The target is a DUF3052 domain-containing protein from Clostridium. Its binding site combines strand edges and helix surfaces, with a hydrophobic patch bordered by lysines and arginines.

Target sequence: MESTVYKKMRLKEGTSGVYLYAPEAYIDMAAEQDFVNFSEKDKYGFVHLFISSKKDYEDRIDEAISKLEDGGALWISYPKSDRKNKYDVNRDILFALTPEKDYIACSSVALDEIWAAMRFKKI

The starting design is an 86-residue minibinder: SNLSPEERKMAYLQARVMAKELLELLEEEYGKAPYTEEEVEKASDEELLAMLADIVRRALAEGRPEDLDVFEFFYEVLQEIIRALQ

The predicted pose of the binder on its target:
Amino acid sequence: MESTVYKKMRLKEGTSGVYLYAPEAYIDMAAEQDFVNFSEKDKYGFVHLFISSKKDYEDRIDEAISKLEDGGALWISYPKSDRKNKYDVNRDILFALTPEKDYIACSSVALDEIWAAMRFKKI
Amino acid sequence: SNLSPEERKMAYLQARVMAKELLELLEEEYGKAPYTEEEVEKASDEELLAMLADIVRRALAEGRPEDLDVFEFFYEVLQEIIRALQ
């Protein structure tokens, strides 16, 4: 997983960020780069939530939103299903769920072979 | 179409958000956007769908290989929106 993903996400250098429930490979990559500023704050311009199920979304989404600055970038990552691994969360499910929180999908990038990431904006 | 009035509004809002996002990407990464923010803001719902289709078509035709996954996402969602509104 490469730190060039933050440029694919169209983040500005020096953006304040937080990641929540991220896998170890992401944490290691985030620690090795200075493009996104992960210093602790009350609210962030970039919030990156990781989920592996619909239940994870339900349990975690309000926390993620509570950390987001007005006009900030909310990104949600979920694992891509394949023939061996079937997940109960995917692109279509996130499209259906996030409007209940006044968020709408507006972009998507792949982080790696396992993780997709979608950007959401407040309606 | 079996969409409620509220579902139709959400579909057009989705298209409007996508059009703005893709225009920003084209301006920032390619130095050219075919429409201004004002033109998108003033477009009717039907005009907006036509604009989005044109933006996606240009992005796919002129896009660099490393950007195709992003442009294909926009294409796929646009097709789903059009199908839902029929």

It meets the target with helices 1 and 4, covering the target's Phe95, Ile104 and Cys106. Every structure and outcome here comes from computation, and nothing has been measured. Each mutant is built on the best design so far and compared with it, and all swaps are in the binder.

Q: What happens on changing glutamate 21 to asparagine, in helix 1?

A: The mutant ranks far lower. Glu21 lies against target Cys106 and forms salt bridges with Arg119 and Lys121. The neutral replacement yields no reliable binding pose, suggesting that this design depends on those charge pairs.

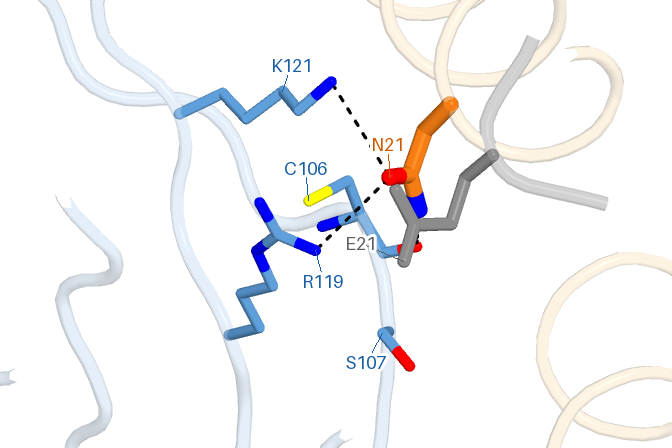
Glutamate 21 to asparagine near target Cys106, Arg119 and Lys121, with the old side chain gray, the new one orange and target residues blue. In every panel, a dashed line is a polar contact in that particular model; the description keeps to bonds found in a majority of the models.

Q: What about leucine 25 to tyrosine in helix 1, with phenylalanine 74 to histidine in helix 4?

A: The pair is expected to enhance affinity, and both swaps are kept. Tyr25 contacts target Lys8 as well as Arg10, which leucine already reached. Where phenylalanine only grazed the target strand, His74 hydrogen-bonds to the Cys106 backbone and rests against Ser107. Either swap could be responsible.

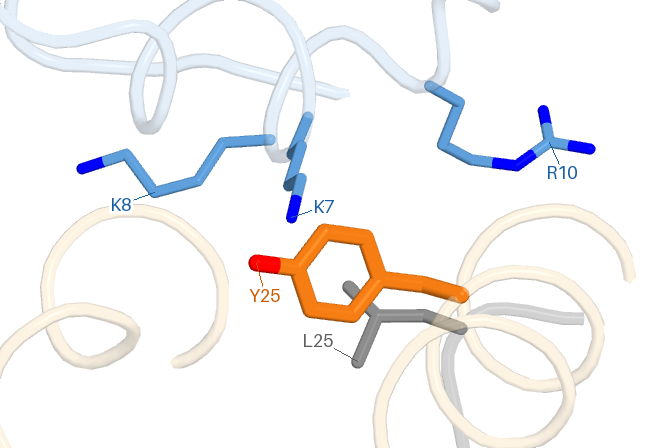
Leucine 25 to tyrosine, beside target Lys7, Lys8 and Arg10.

Q: How does glutamine 14 to phenylalanine fare, in helix 1?

A: The predicted loss is large. The ring retains target Ile104 and adds Phe95 and Pro99, but gives up glutamine's hydrogen bond to the Ala105 backbone. Binder Val17 also leaves target Cys106, so the bulk may unseat the helix.

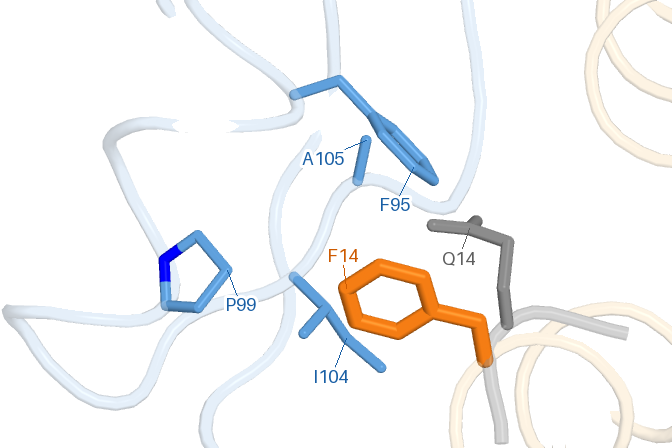
Glutamine 14 to phenylalanine, among target Phe95, Pro99, Ile104 and Ala105.

Q: What follows from tyrosine 25 to valine with glutamate 29 to lysine, both in helix 1?

A: This mutant ranks lower. Val25 keeps target Arg10 but loses Lys8, while position 29 only brushes target Lys7 either way. Shorter reach or added positive charge could explain the result.

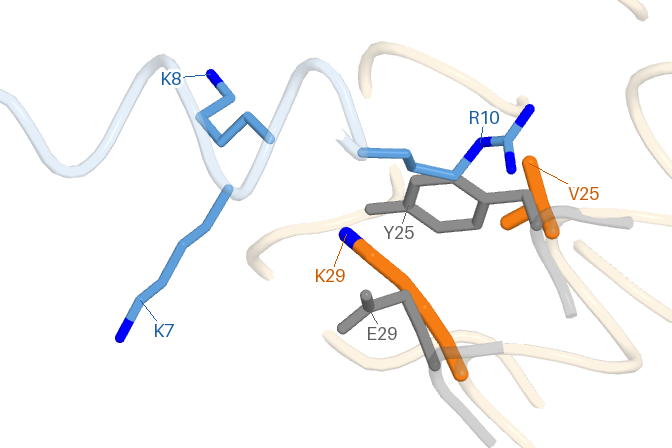
Tyrosine 25 to valine and glutamate 29 to lysine, near target Lys7, Lys8 and Arg10.

Q: What does lysine 20 to glutamate do, in helix 1?

A: The predicted effect is positive, and the swap carries forward. Lys20 had no lasting contact, whereas Glu20 forms a salt bridge with target Lys121, and binder Glu28 gains one with target Lys12. Negative charge appears to suit this basic rim.

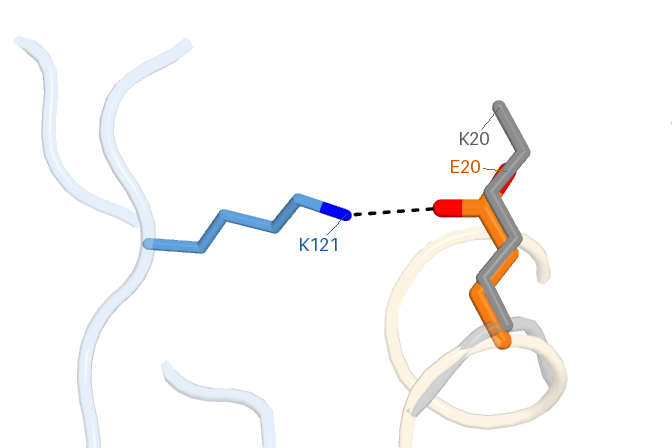
Lysine 20 to glutamate, beside target Lys121.

Q: How about glutamate 21 to tryptophan, with valine 77 to leucine in helix 4?

A: This is expected to be a much weaker binder. Trp21 touches target Arg10 and Arg119 but cannot make the salt bridges glutamate now forms with both. Leu77 meets target Phe95 as valine did. The lost charge is a plausible cause, though the swaps are not separated.

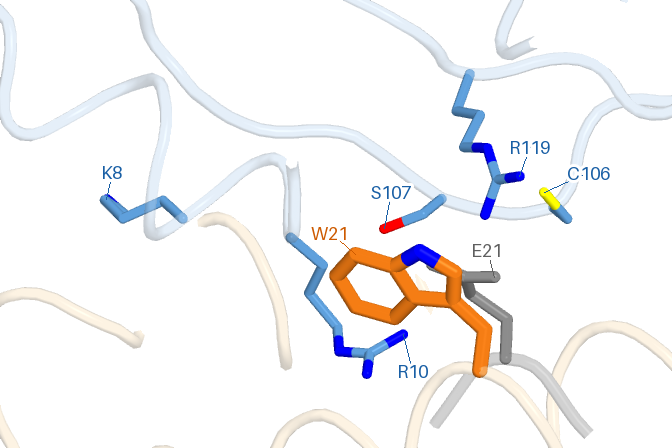
Glutamate 21 to tryptophan, near target Arg10, Cys106, Ser107 and Arg119.

Q: What is the effect of phenylalanine 73 to tyrosine, in helix 4?

A: It is expected to reduce affinity sharply. Tyr73 keeps target Arg91, Ser107 and Ser108 but loses Phe95 and Cys106, and binder Val77 also leaves Phe95. The hydroxyl may fit poorly in this largely nonpolar spot.

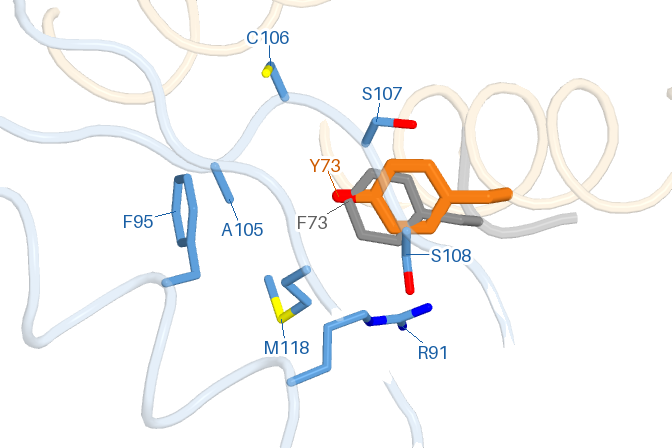
Phenylalanine 73 to tyrosine, among target Arg91, Phe95, Cys106, Ser107 and Ser108.

Q: Where does glutamate 24 to phenylalanine with glutamate 29 to aspartate, both in helix 1, leave the design?

A: It ranks far lower. Glu24 lay along target Arg10 and formed a salt bridge with it, but neither new residue holds a steady contact. Binder Tyr25 also loses target Lys8. The blame cannot be assigned to one swap.

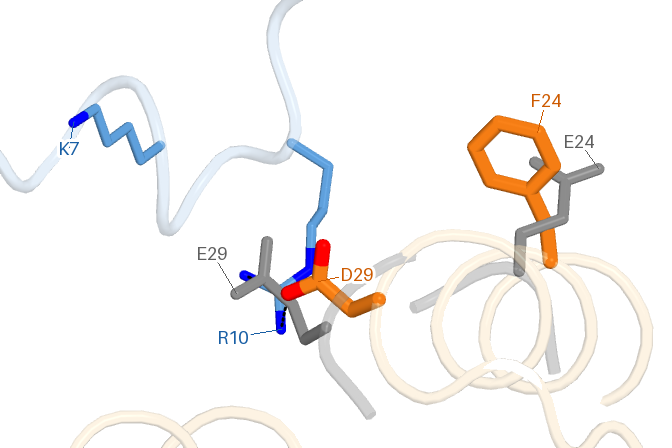
Glutamate 24 to phenylalanine and glutamate 29 to aspartate, near target Lys7 and Arg10.

Q: And glutamate 24 to tryptophan?

A: The predicted effect is negative. Trp24 still touches target Arg10, without the salt bridge, and binder Glu28 loses its bridges to target Arg10 and Lys12. The large ring may disturb its neighbor's pairing.

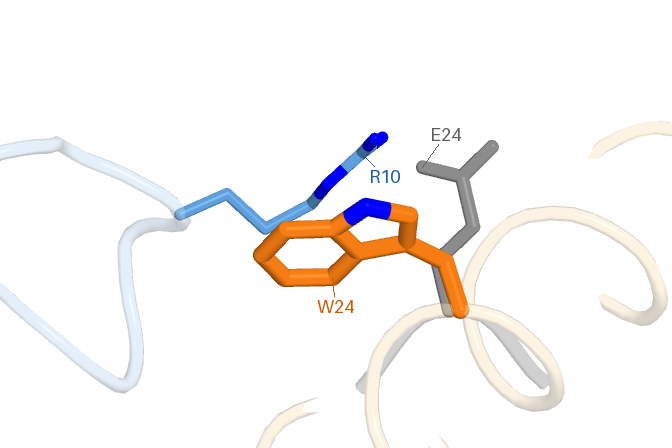
Glutamate 24 to tryptophan, beside target Arg10.

Q: What comes of glutamate 21 to alanine?

A: A weaker binder is expected. Ala21 retains only target Cys106, losing Ser107 and both arginine salt bridges. A methyl group presumably offers too little to these polar partners.

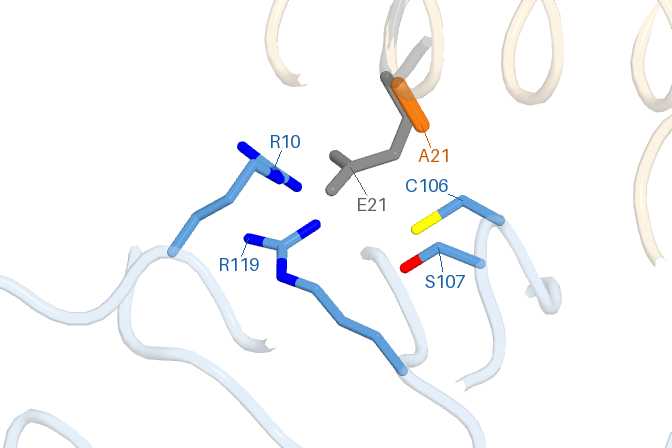
Glutamate 21 to alanine, near target Arg10, Cys106, Ser107 and Arg119.

Q: How does glutamate 24 to threonine compare?

A: The ranking is essentially unchanged, and glutamate stays. Thr24 touches target Arg10 without a salt bridge, so that bridge seems dispensable. Unlike tryptophan, this small residue leaves binder Glu28's salt bridges intact.

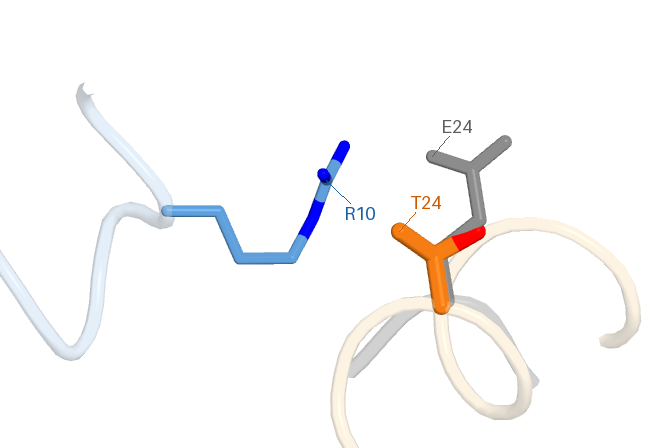
Glutamate 24 to threonine, beside target Arg10.

Q: What happens with aspartate 69 to methionine, in helix 4?

A: The predicted effect is strongly negative. Asp69 forms a salt bridge with target Lys8 and a hydrogen bond to the Ala110 backbone. Methionine sits against target Val109 and Ala110 but replaces neither bond, which probably explains the drop.

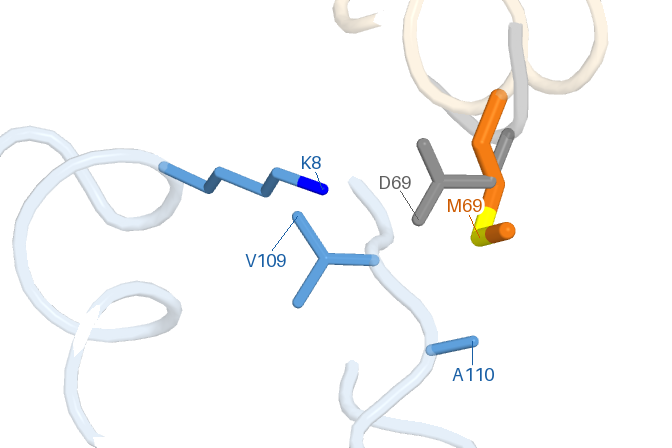
Aspartate 69 to methionine, near target Lys8, Val109 and Ala110.

Q: What about valine 17 to serine with glutamate 21 to glycine, both in helix 1?

A: Together they are expected to reduce affinity. Ser17 keeps target Ile104 and trades Cys106 for a hydrogen bond to the Ala105 backbone. Gly21 loses both arginine bridges, and glycine tends to destabilize helices. Either swap may contribute.

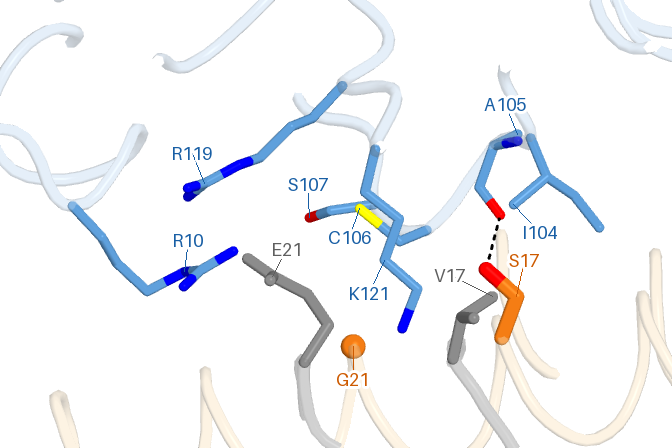
Valine 17 to serine and glutamate 21 to glycine, near target Arg10, Ile104, Ala105, Cys106 and Arg119.

Q: How does valine 17 to isoleucine fare?

A: It gives a predicted loss. Both residues contact target Ile104 and Cys106, so the local contacts do not explain it. Farther along, binder Glu28 loses its packing against target Arg10 and its bridge to Lys12.

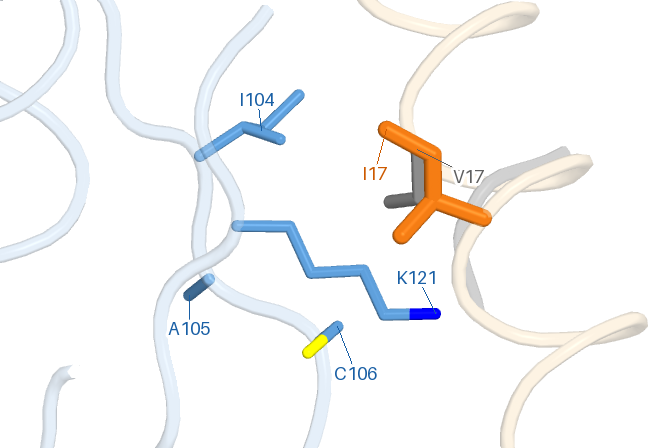
Valine 17 to isoleucine, beside target Ile104 and Cys106.

Q: And aspartate 69 to valine?

A: The mutant ranks far lower. Val69 merely grazes target Ser108, and the bonds to Lys8 and Ala110 are gone. As with methionine, a nonpolar side chain seems unable to stand in for the carboxylate.

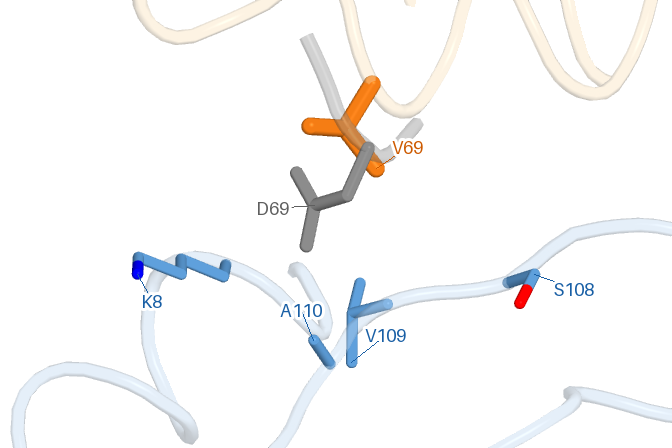
Aspartate 69 to valine, near target Lys8, Ser108, Val109 and Ala110.

Q: What does phenylalanine 73 to tryptophan do?

A: A stronger binder is expected, and the swap is kept. Trp73 gives up target Arg91 but adds Ala105 and Met118 while holding Phe95 and Cys106, which tyrosine lost. The broader ring apparently fills the patch well enough to offset two bonds lost elsewhere: binder Gln14 to target Ala105, and binder Glu76 to target Arg91.

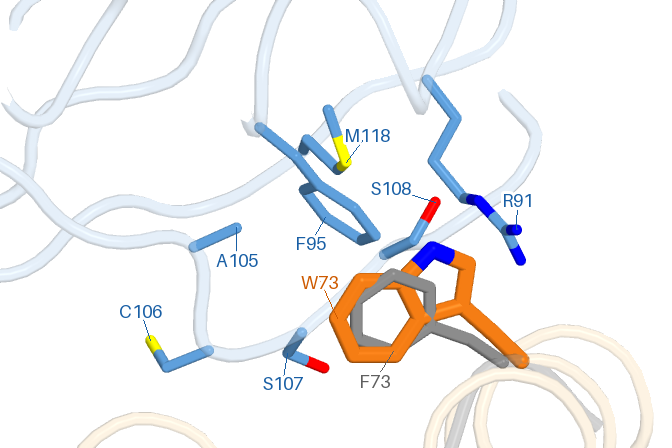
Phenylalanine 73 to tryptophan, among target Arg91, Phe95, Ala105, Cys106 and Met118.

Q: What happens with glutamate 21 to asparagine in the present design?

A: The predicted effect is about neutral, and glutamate stays. Asn21 keeps target Cys106 and exchanges the salt bridges for hydrogen bonds to Arg10 and Ser107. This swap ranked far lower in the starting design, so the contacts added since then may make the charge less necessary.

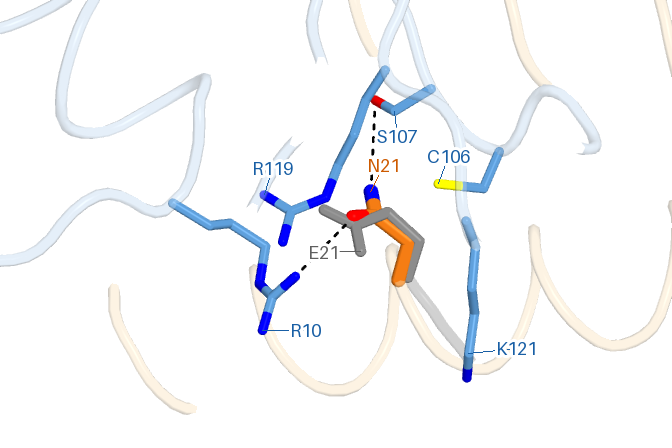
Glutamate 21 to asparagine, near target Arg10, Cys106, Ser107 and Arg119.

Q: How about valine 70 to phenylalanine, in helix 4?

A: It ranks lower. Like valine, the ring only skims target Ser107, Ser108 and Val109. Meanwhile binder Glu66 and Asp69 lose their bonds to target Lys8, perhaps because the bulk displaces that lysine.

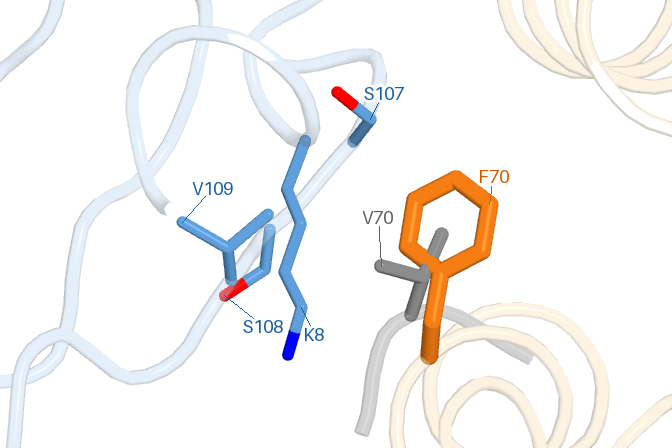
Valine 70 to phenylalanine, near target Lys8, Ser107, Ser108 and Val109.

The best design overall carries Glu20, Tyr25, Trp73 and His74. It ranks far higher than the start, and its interface is predicted with confidence.

Final sequence: SNLSPEERKMAYLQARVMAEELLEYLEEEYGKAPYTEEEVEKASDEELLAMLADIVRRALAEGRPEDLDVFEWHYEVLQEIIRALQ

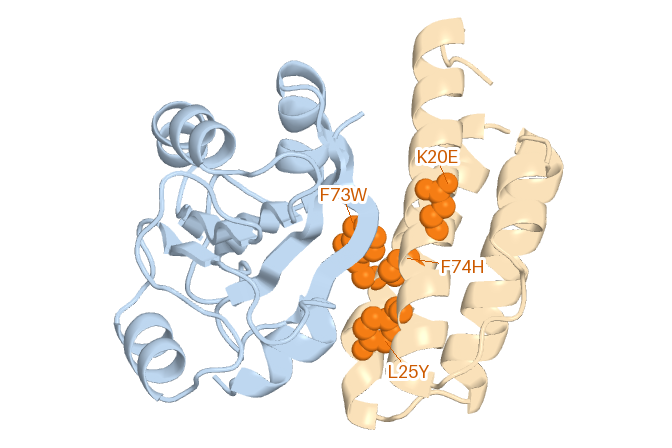
The whole final complex, with the target pale blue, the binder pale orange and side chains that differ from the start as orange spheres.

The predictions favor a binder with a snug nonpolar center and an acidic rim. In the center, they prefer tryptophan at binder position 73, over target Phe95 and Met118, and valine at 17, against target Ile104 and Cys106. Tyr25 and His74 are favored as a pair, reaching target Lys8 and the Cys106 backbone.

On the rim, they favor binder Asp69 facing target Lys8 and Ala110, Glu20 facing Lys121, and Glu21 facing Arg10 and Arg119. Asparagine can serve at 21 once the other favored swaps are present, and threonine can serve at 24. The predictions argue against nonpolar residues at 69, alanine at 21, tyrosine at 73, isoleucine at 17, and large aromatic rings at 14, 24 or 70.